Client: The target is Immunity protein 22 from Enterobacteriaceae: MSRDFSVYLHAAKMPAPPAWRAEIKQQGFACDLDDDFDPLTFSGFLPCPVEEKISGFEYYARELDDDDFAELDGVQPFNYSITFCAGSRPAETMAALAAASCLAKLSGGVLYDFYSGEMILAEHAVEWAKSQTA

The starting minibinder is: GVEEHIEAFERIMRELLPEYAEELEKFFEEVREKAREVAKEAKRKGLDLTAVLGKFFYEEMVKFEDKYPEADEGLFKALFALHKEFQKLAQ

Co-folded model of the target and the binder:
């Protein structure tokens, strides 16, 4: 089963990919995010190897509109979303969880888990992600 | 188009996995046909060809990794090289 997440953030708070990659490693996730792409405009498959396995996820950046703000229902207004679509391999889910949670932490945004319908605040995102990979 | 993406994939895999040359040529025979089918479907659905093929070739590389686990270092390098080449093709 595939697993999808979104991170809602302010575009001005988007970390540079090298800082994002470094945060993933600092938090102890065993994956290696590509750090040479434009995180506000890239769409497609983003490699993110996990330990000794090739891995990655689909990545979609999108500016939010008025309908999106209404669905966020009083959560802090954000102007951007990044959607991570992971395949069924555990390495793919782990890569997406690591990337999405660290993005939420660094940006001060929120992580949305499409499977559970949960919104996870930036301060809880990394610990939540680690609970999903155990 | 699809033929440019296939060429890039095969070139990169050959360069970074030279010890698997025979295995790669058999692998490419099947992958080419599937890539062309995937590209036709992407066109019918109005999808971004480079994004769709990037995911498709990644999935085929996973199958190769499963069959030849010792290829993982060459496949890591090939995956990053393919991603860079596809960004150029998408421009």
């Amino acid at each position: 089963m595939s697993r999808d997440f979104s991170v809602y953030l302010h575009a001005a708070k988007m970390p540079a990919p090298p800082a994002w990659r470094a945060e993933i490693k600092q938090q102890g996730f065993a994956c290696d995010l590509d750090d040479d792409f434009d995180p506000l405009t890239f769409s497609g498959f983003l490699p993110c190897p996990v330990e000794e396995k090739i891995s990655g996820f689909e990545y979609y950046a999108r500016e939010l509109d008025d309908d999106d703000f209404a669905e966020l229902d009083g959560v802090q207004p954000f102007n951007y979303s990044i959607t991570f679509c992971a395949g069924s391999r555990p390495a793919e889910t782990m890569a997406a969880l690591a990337a999405a949670s660290c993005l939420a932490k660094l940006s001060g945004g929120v992580l949305y888990d499409f499977y559970s319908g949960e919104m996870i605040l930036a301060e809880h995102a990394v610990e939540w992600a680690k609970s999903q990979t155990a | 188009g699809v033929e440019e993406h296939i060429e890039a994939f095969e070139r990169i895999m050959r360069e970074l996995l030279p010890e698997y040359a025979e295995e790669l040529e058999k692998f490419f025979e099947e992958v080419r046909e599937k890539a062309r089918e995937v590209a036709k479907e992407a066109k019918r659905k109005g999808l971004d060809l480079t994004a769709v093929l990037g995911k498709f070739f990644y999935e085929e590389m996973v199958k190769f990794e499963d069959k030849y686990p010792e290829a993982d270092e060459g496949l890591f390098k090939a995956l990053f090289a393919l991603h860079k080449e596809f960004q150029k093709l998408a421009q």

Consultant: Every structure and binding outcome here is predicted, and none is measured.

Client: The first mutant is Y58K+E65D. Binder Y58 rests against target F45, I54, S55 and E92, hydrogen-bonding to R89 and E92. Binder E65 touches target I54, hydrogen-bonds to its backbone and salt-bridges R89. Does the pair favour or disfavour binding?

Consultant: It strongly disfavours predicted binding, and no reliable pose emerges. Losing the ring and shortening the acid may both contribute. The starting design remains the current lead.

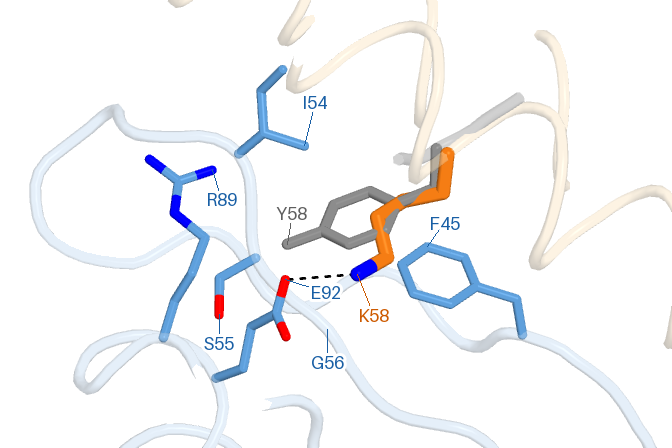
Y58K, with the old side chain gray, the new one orange, and target residues including F45, R89 and E92 blue. Here and below, any dashes link polar atoms that lie close in one sampled model; some don't hold up in repeat predictions, and the text doesn't count them.

Client: Binder G54 grazes target F45, and binder D72 sits near the like-charged target E52. Does G54A+D72S enhance affinity?

Consultant: Yes, predicted affinity is enhanced, and both edits enter the current lead. A54 still only grazes F45, while S72 hydrogen-bonds to the E52 backbone. Relieving repulsion is a plausible reason, though neither edit is tested alone.

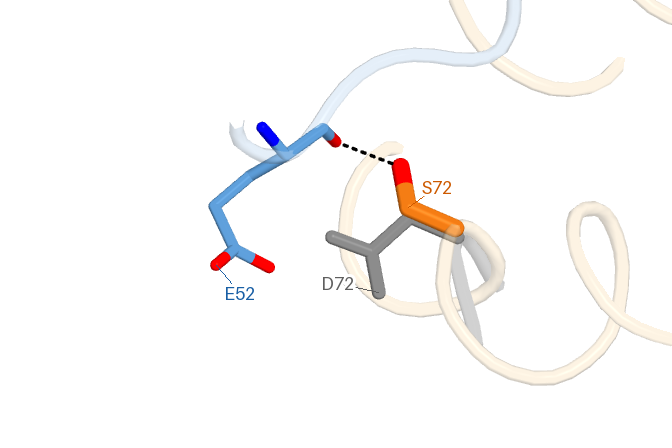
D72S beside target E52.

Client: In helix 4, binder F76 contacts target P49, E52, K53 and I54. Binder H83 contacts target D34, F42 and P47 and hydrogen-bonds to the D36 backbone. Is F76K+H83W enhancing, neutral or detrimental?

Consultant: Detrimental, as modelled. K76 keeps only P49 and I54, while W83 gains target F45 but loses D34 and D36. Charge beside nonpolar residues or the lost hydrogen bond could be responsible.

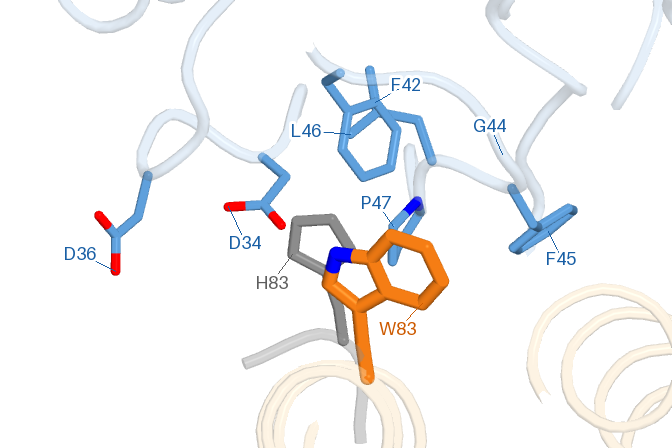
H83W with target D34, D36, F42, F45 and P47.

Client: Is H83Y alone, at that same site, a gain or a loss?

Consultant: Seemingly a wash for predicted binding, so H83 stays. Y83 hydrogen-bonds to target D34, and binder K84 gains salt bridges to target D34 and D36, but binder F80 leaves target P47 and P49. These shifts may cancel.

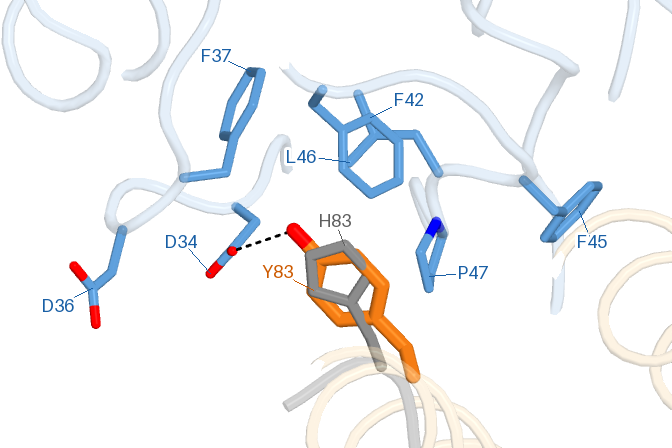
H83Y with target D34, F42, L46 and P47.

Client: Binder M61 brushes target I54, and binder F80 lies against target D34, P47 and P49. Does M61L+F80Y favour or disfavour binding?

Consultant: It is predicted to do neither, and is set aside. L61 still just brushes I54. Y80 hydrogen-bonds to D34 but gives up both prolines, perhaps an even trade.

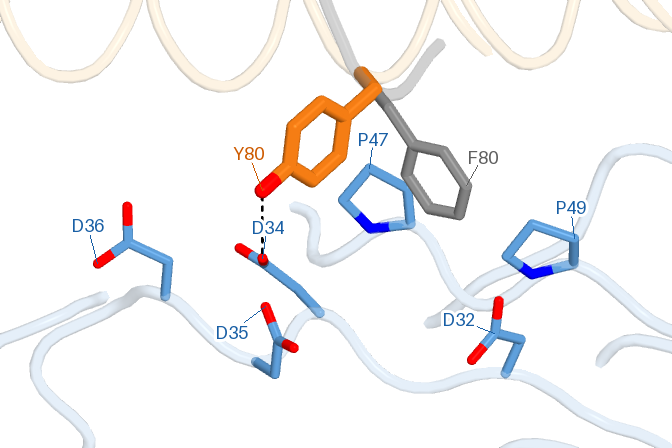
F80Y with target D34, P47 and P49.

Client: Next to M61, binder V62 touches target I54 and R89. Does M61W+V62Q show enhanced affinity over the current lead?

Consultant: No, computed affinity is greatly diminished. W61 hardly reaches I54. Q62 keeps valine's contacts and hydrogen-bonds to target E92, while binder Y58 loses its bond to R89. The pair may disturb the tyrosine's polar network.

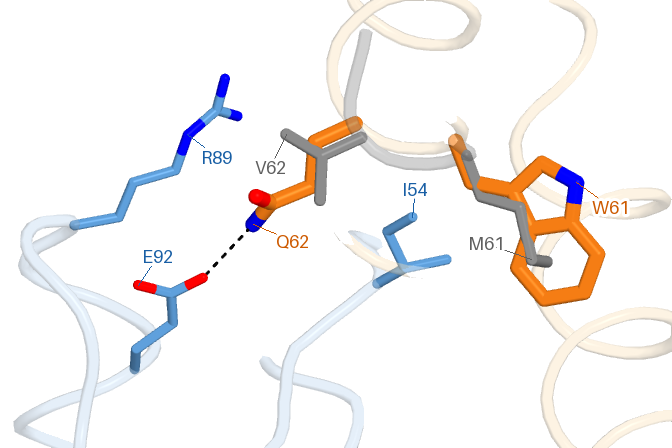
M61W+V62Q with target I54, R89 and E92.

Client: Binder K55, in helix 3, lies against target F45 and E58, forming a salt bridge with the latter. How would you classify K55Y?

Consultant: Strongly detrimental in the prediction. Y55 keeps F45 but loses E58. As a lone edit, it suggests that the charge pair matters and a ring cannot replace it.

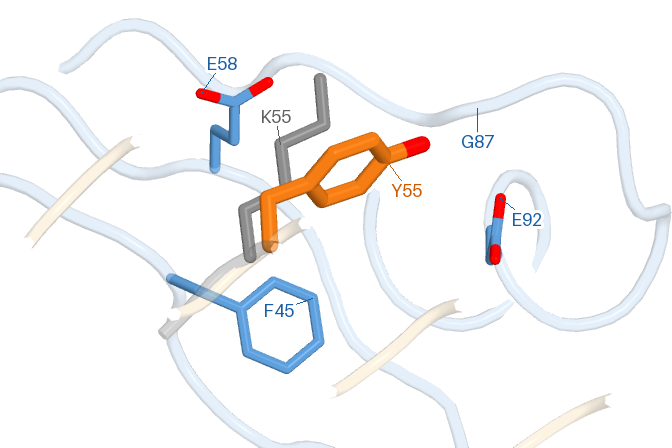
K55Y with target F45 and E58.

Client: Binder A51 skims target S43 and G44, while binder Y58 spans the target patch around F45, R89 and E92. Is A51N+Y58M a gain or a loss?

Consultant: A large predicted loss, with no dependable pose. Methionine lacks tyrosine's ring and hydroxyl, a likely cause, although N51 may contribute.

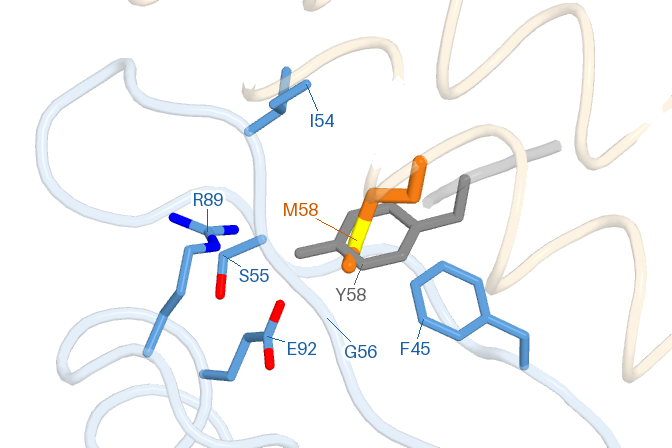
Y58M with target F45, I54, R89 and E92.

Client: K55H+Y58F changes the binder's partners for target E58 and for target R89 and E92. Does it favour or disfavour binding?

Consultant: It sharply disfavours modelled binding. H55 hydrogen-bonds to target E58 without a salt bridge, and binder F58 keeps the ring contacts but neither hydrogen bond. Packing seems insufficient, though the two edits' costs cannot be separated.

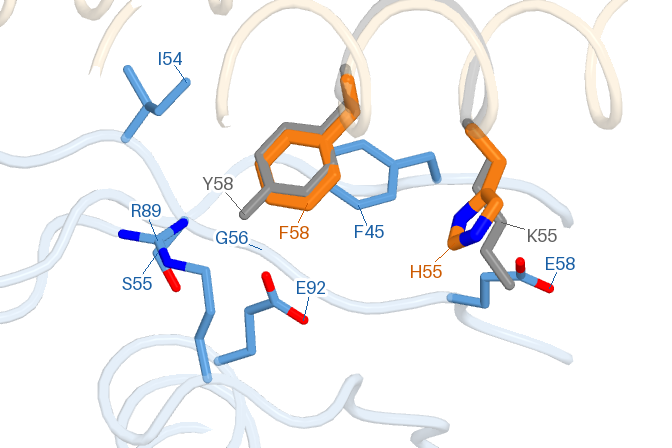
K55H+Y58F with target F45, E58, R89 and E92.

Client: Binder K55 pairs with target E58, and binder E65 with target R89 while touching K53 and I54. Does K55N+E65Y enhance affinity?

Consultant: No, expected affinity is much diminished, and the binder has no convincing placement. Removing two salt-bridging side chains at once is a plausible cause.

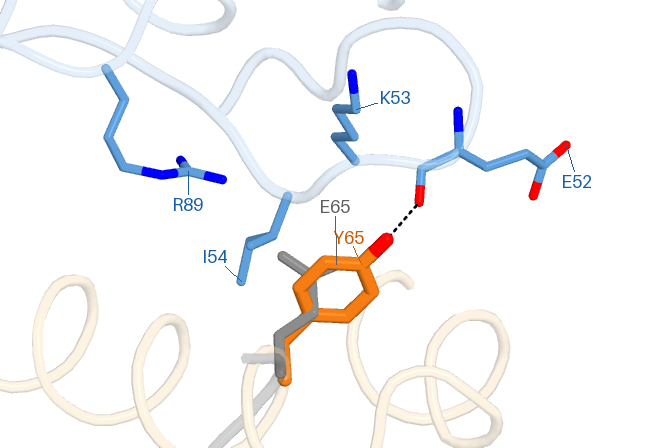
E65Y with target K53, I54 and R89.

Client: Binder Y58 covers target F45 and I54, and binder F80 covers target D34, P47 and P49. Is Y58E+F80E enhancing, neutral or detrimental?

Consultant: Severely detrimental, by prediction, with no trustworthy pose. Two rings become acids, probably sacrificing packing and repelling target E92 and D34.

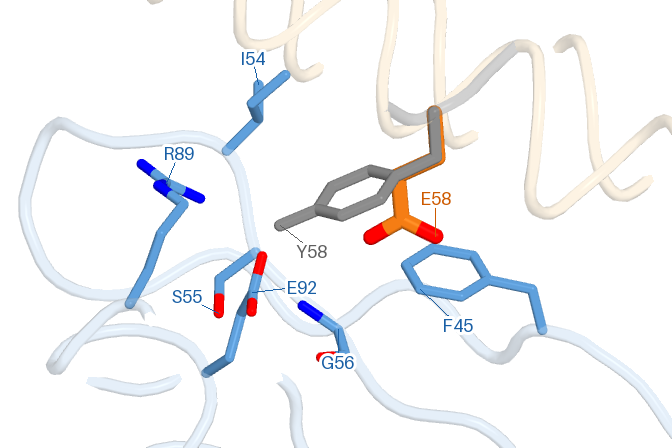
Y58E laid onto the earlier design's pose, with target F45, I54, R89 and E92.

Client: Binder L16 in helix 1 and F28 in helix 2 make no lasting target contact. Is L16Q+F28L a gain or a loss?

Consultant: A predicted gain, and both edits join the current lead. Neither new residue steadily touches the target, so the contacts do not explain it.

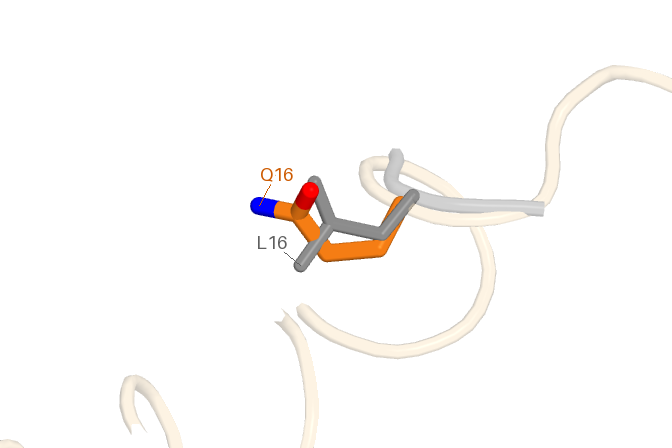
L16Q, with no target residue near enough to draw.

Client: Binder F76 sits against the target loop at P49, E52, K53 and I54. Does F76V favour or disfavour binding?

Consultant: It favours predicted binding and is carried forward. V76 keeps all but E52. Binder S72 trades its E52 hydrogen bond for contact with K53, and binder Q87 leaves target F42. A smaller nonpolar side chain may fit this loop more comfortably.

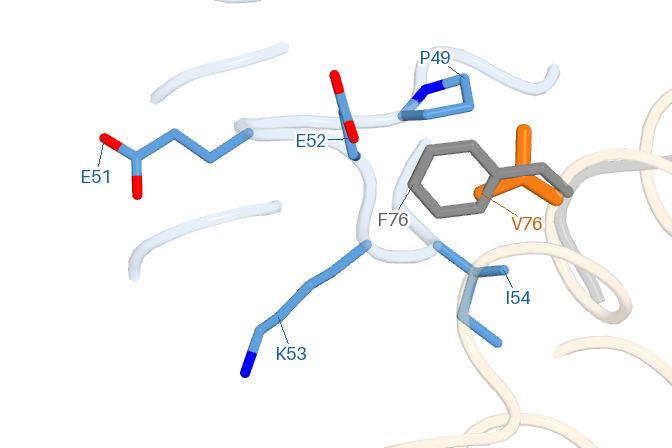
F76V with target P49, E52, K53 and I54.

Client: Binder K43, in helix 2, has no persistent target partner. Does K43A improve affinity over the current lead?

Consultant: No, computed affinity is comparable, so K43 stays. Alanine has no steady partner either, which probably explains the indifference.

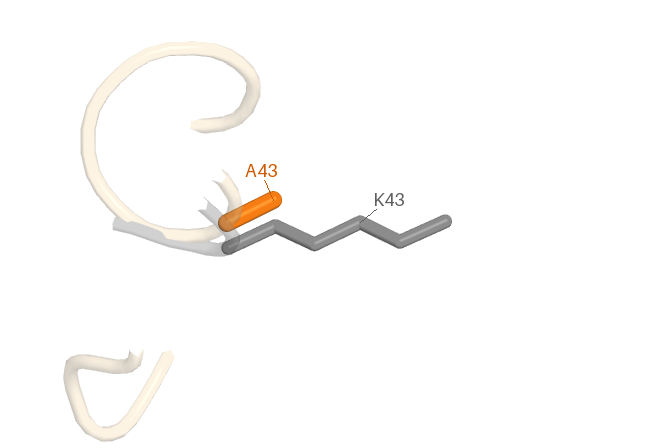
K43A, with no target residue close enough to show.

Client: Binder L79 touches target P47 and I54, beside binder F80 on target D34, P47 and P49. How would you classify L79F+F80D?

Consultant: Detrimental to modelled affinity. F79 adds target F45, but D80 loses the prolines and puts negative charge near D34. Binder V62 and V76 also leave I54. Repulsion, lost packing or crowding by F79 could each contribute.

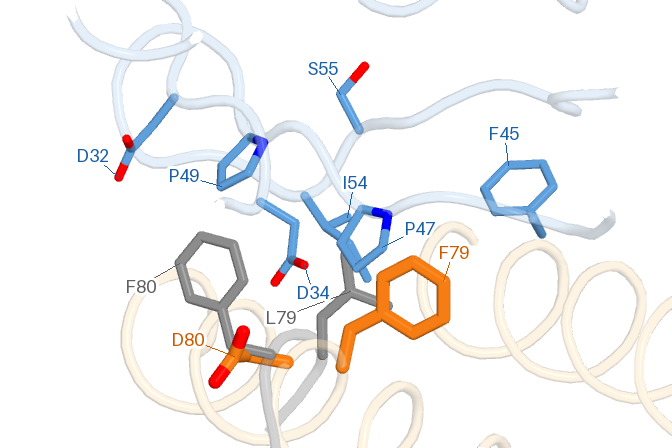
L79F+F80D with target D34, F45, P47, P49 and I54.

Client: Binder A51 lightly meets target S43 and G44, and binder Y58 bonds to target R89 and E92 while covering F45, I54 and S55. Is A51S+Y58L a gain or a loss?

Consultant: A heavy loss, as predicted. S51 has no steady contact, and L58 retains only F45. Binder K55 and E65 both lose their salt bridges, suggesting that tyrosine helps position its neighbours, though S51 may share the blame.

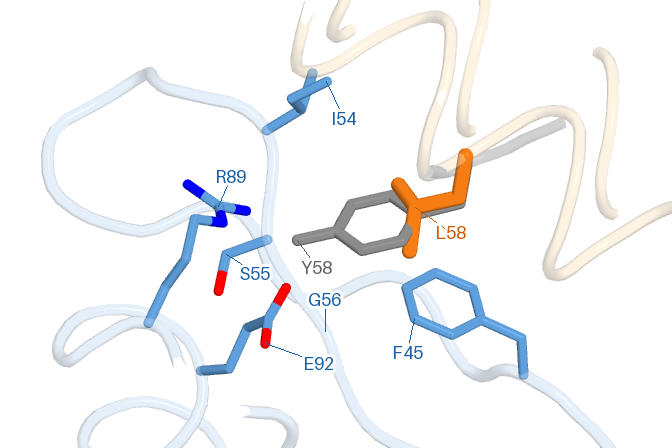
Y58L with target F45, I54, S55, R89 and E92.

Client: Which design comes out best overall?

Consultant: The one carrying L16Q+F28L+G54A+D72S+F76V, predicted to bind far better than the start, with a confidently modelled interface: GVEEHIEAFERIMREQLPEYAEELEKFLEEVREKAREVAKEAKRKGLDLTAVLAKFFYEEMVKFEDKYPEASEGLVKALFALHKEFQKLAQ

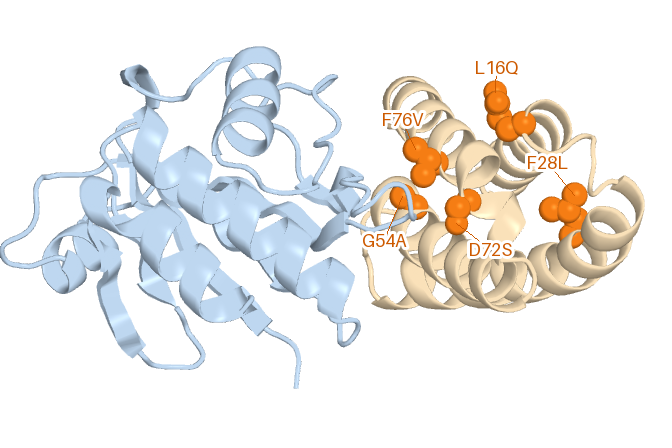
The final complex, with the target pale blue, the binder pale orange and side chains that differ from the start as orange spheres.

Client: What does this target want from a binder?

Consultant: On binder helix 3, the predictions favour lysine at 55 opposite target E58, and tyrosine at 58, whose ring covers target F45 and I54 while its hydroxyl reaches R89 and E92. Every mutant replacing that tyrosine fares far worse, although each carries a second edit. Compact binder V62 and acidic E65 complete the patch around target I54 and R89, again on evidence from paired edits.

On helix 4, they favour a small neutral residue at 72, introduced together with alanine at 54, and valine at 76 against the target loop. Nonpolar binder L79 and F80 cover target P47, while binder H83 and Q87 hydrogen-bond to target D34 and the D36 backbone, respectively. Tyrosine appears tolerated at 80 or 83.

The predictions argue against giving up the helix 3 salt bridges or placing acids beside target D34, E52 or E92. They also counsel caution with extra bulk at binder positions 61, 62 and 79, and with lysine at 76 combined with tryptophan at 83.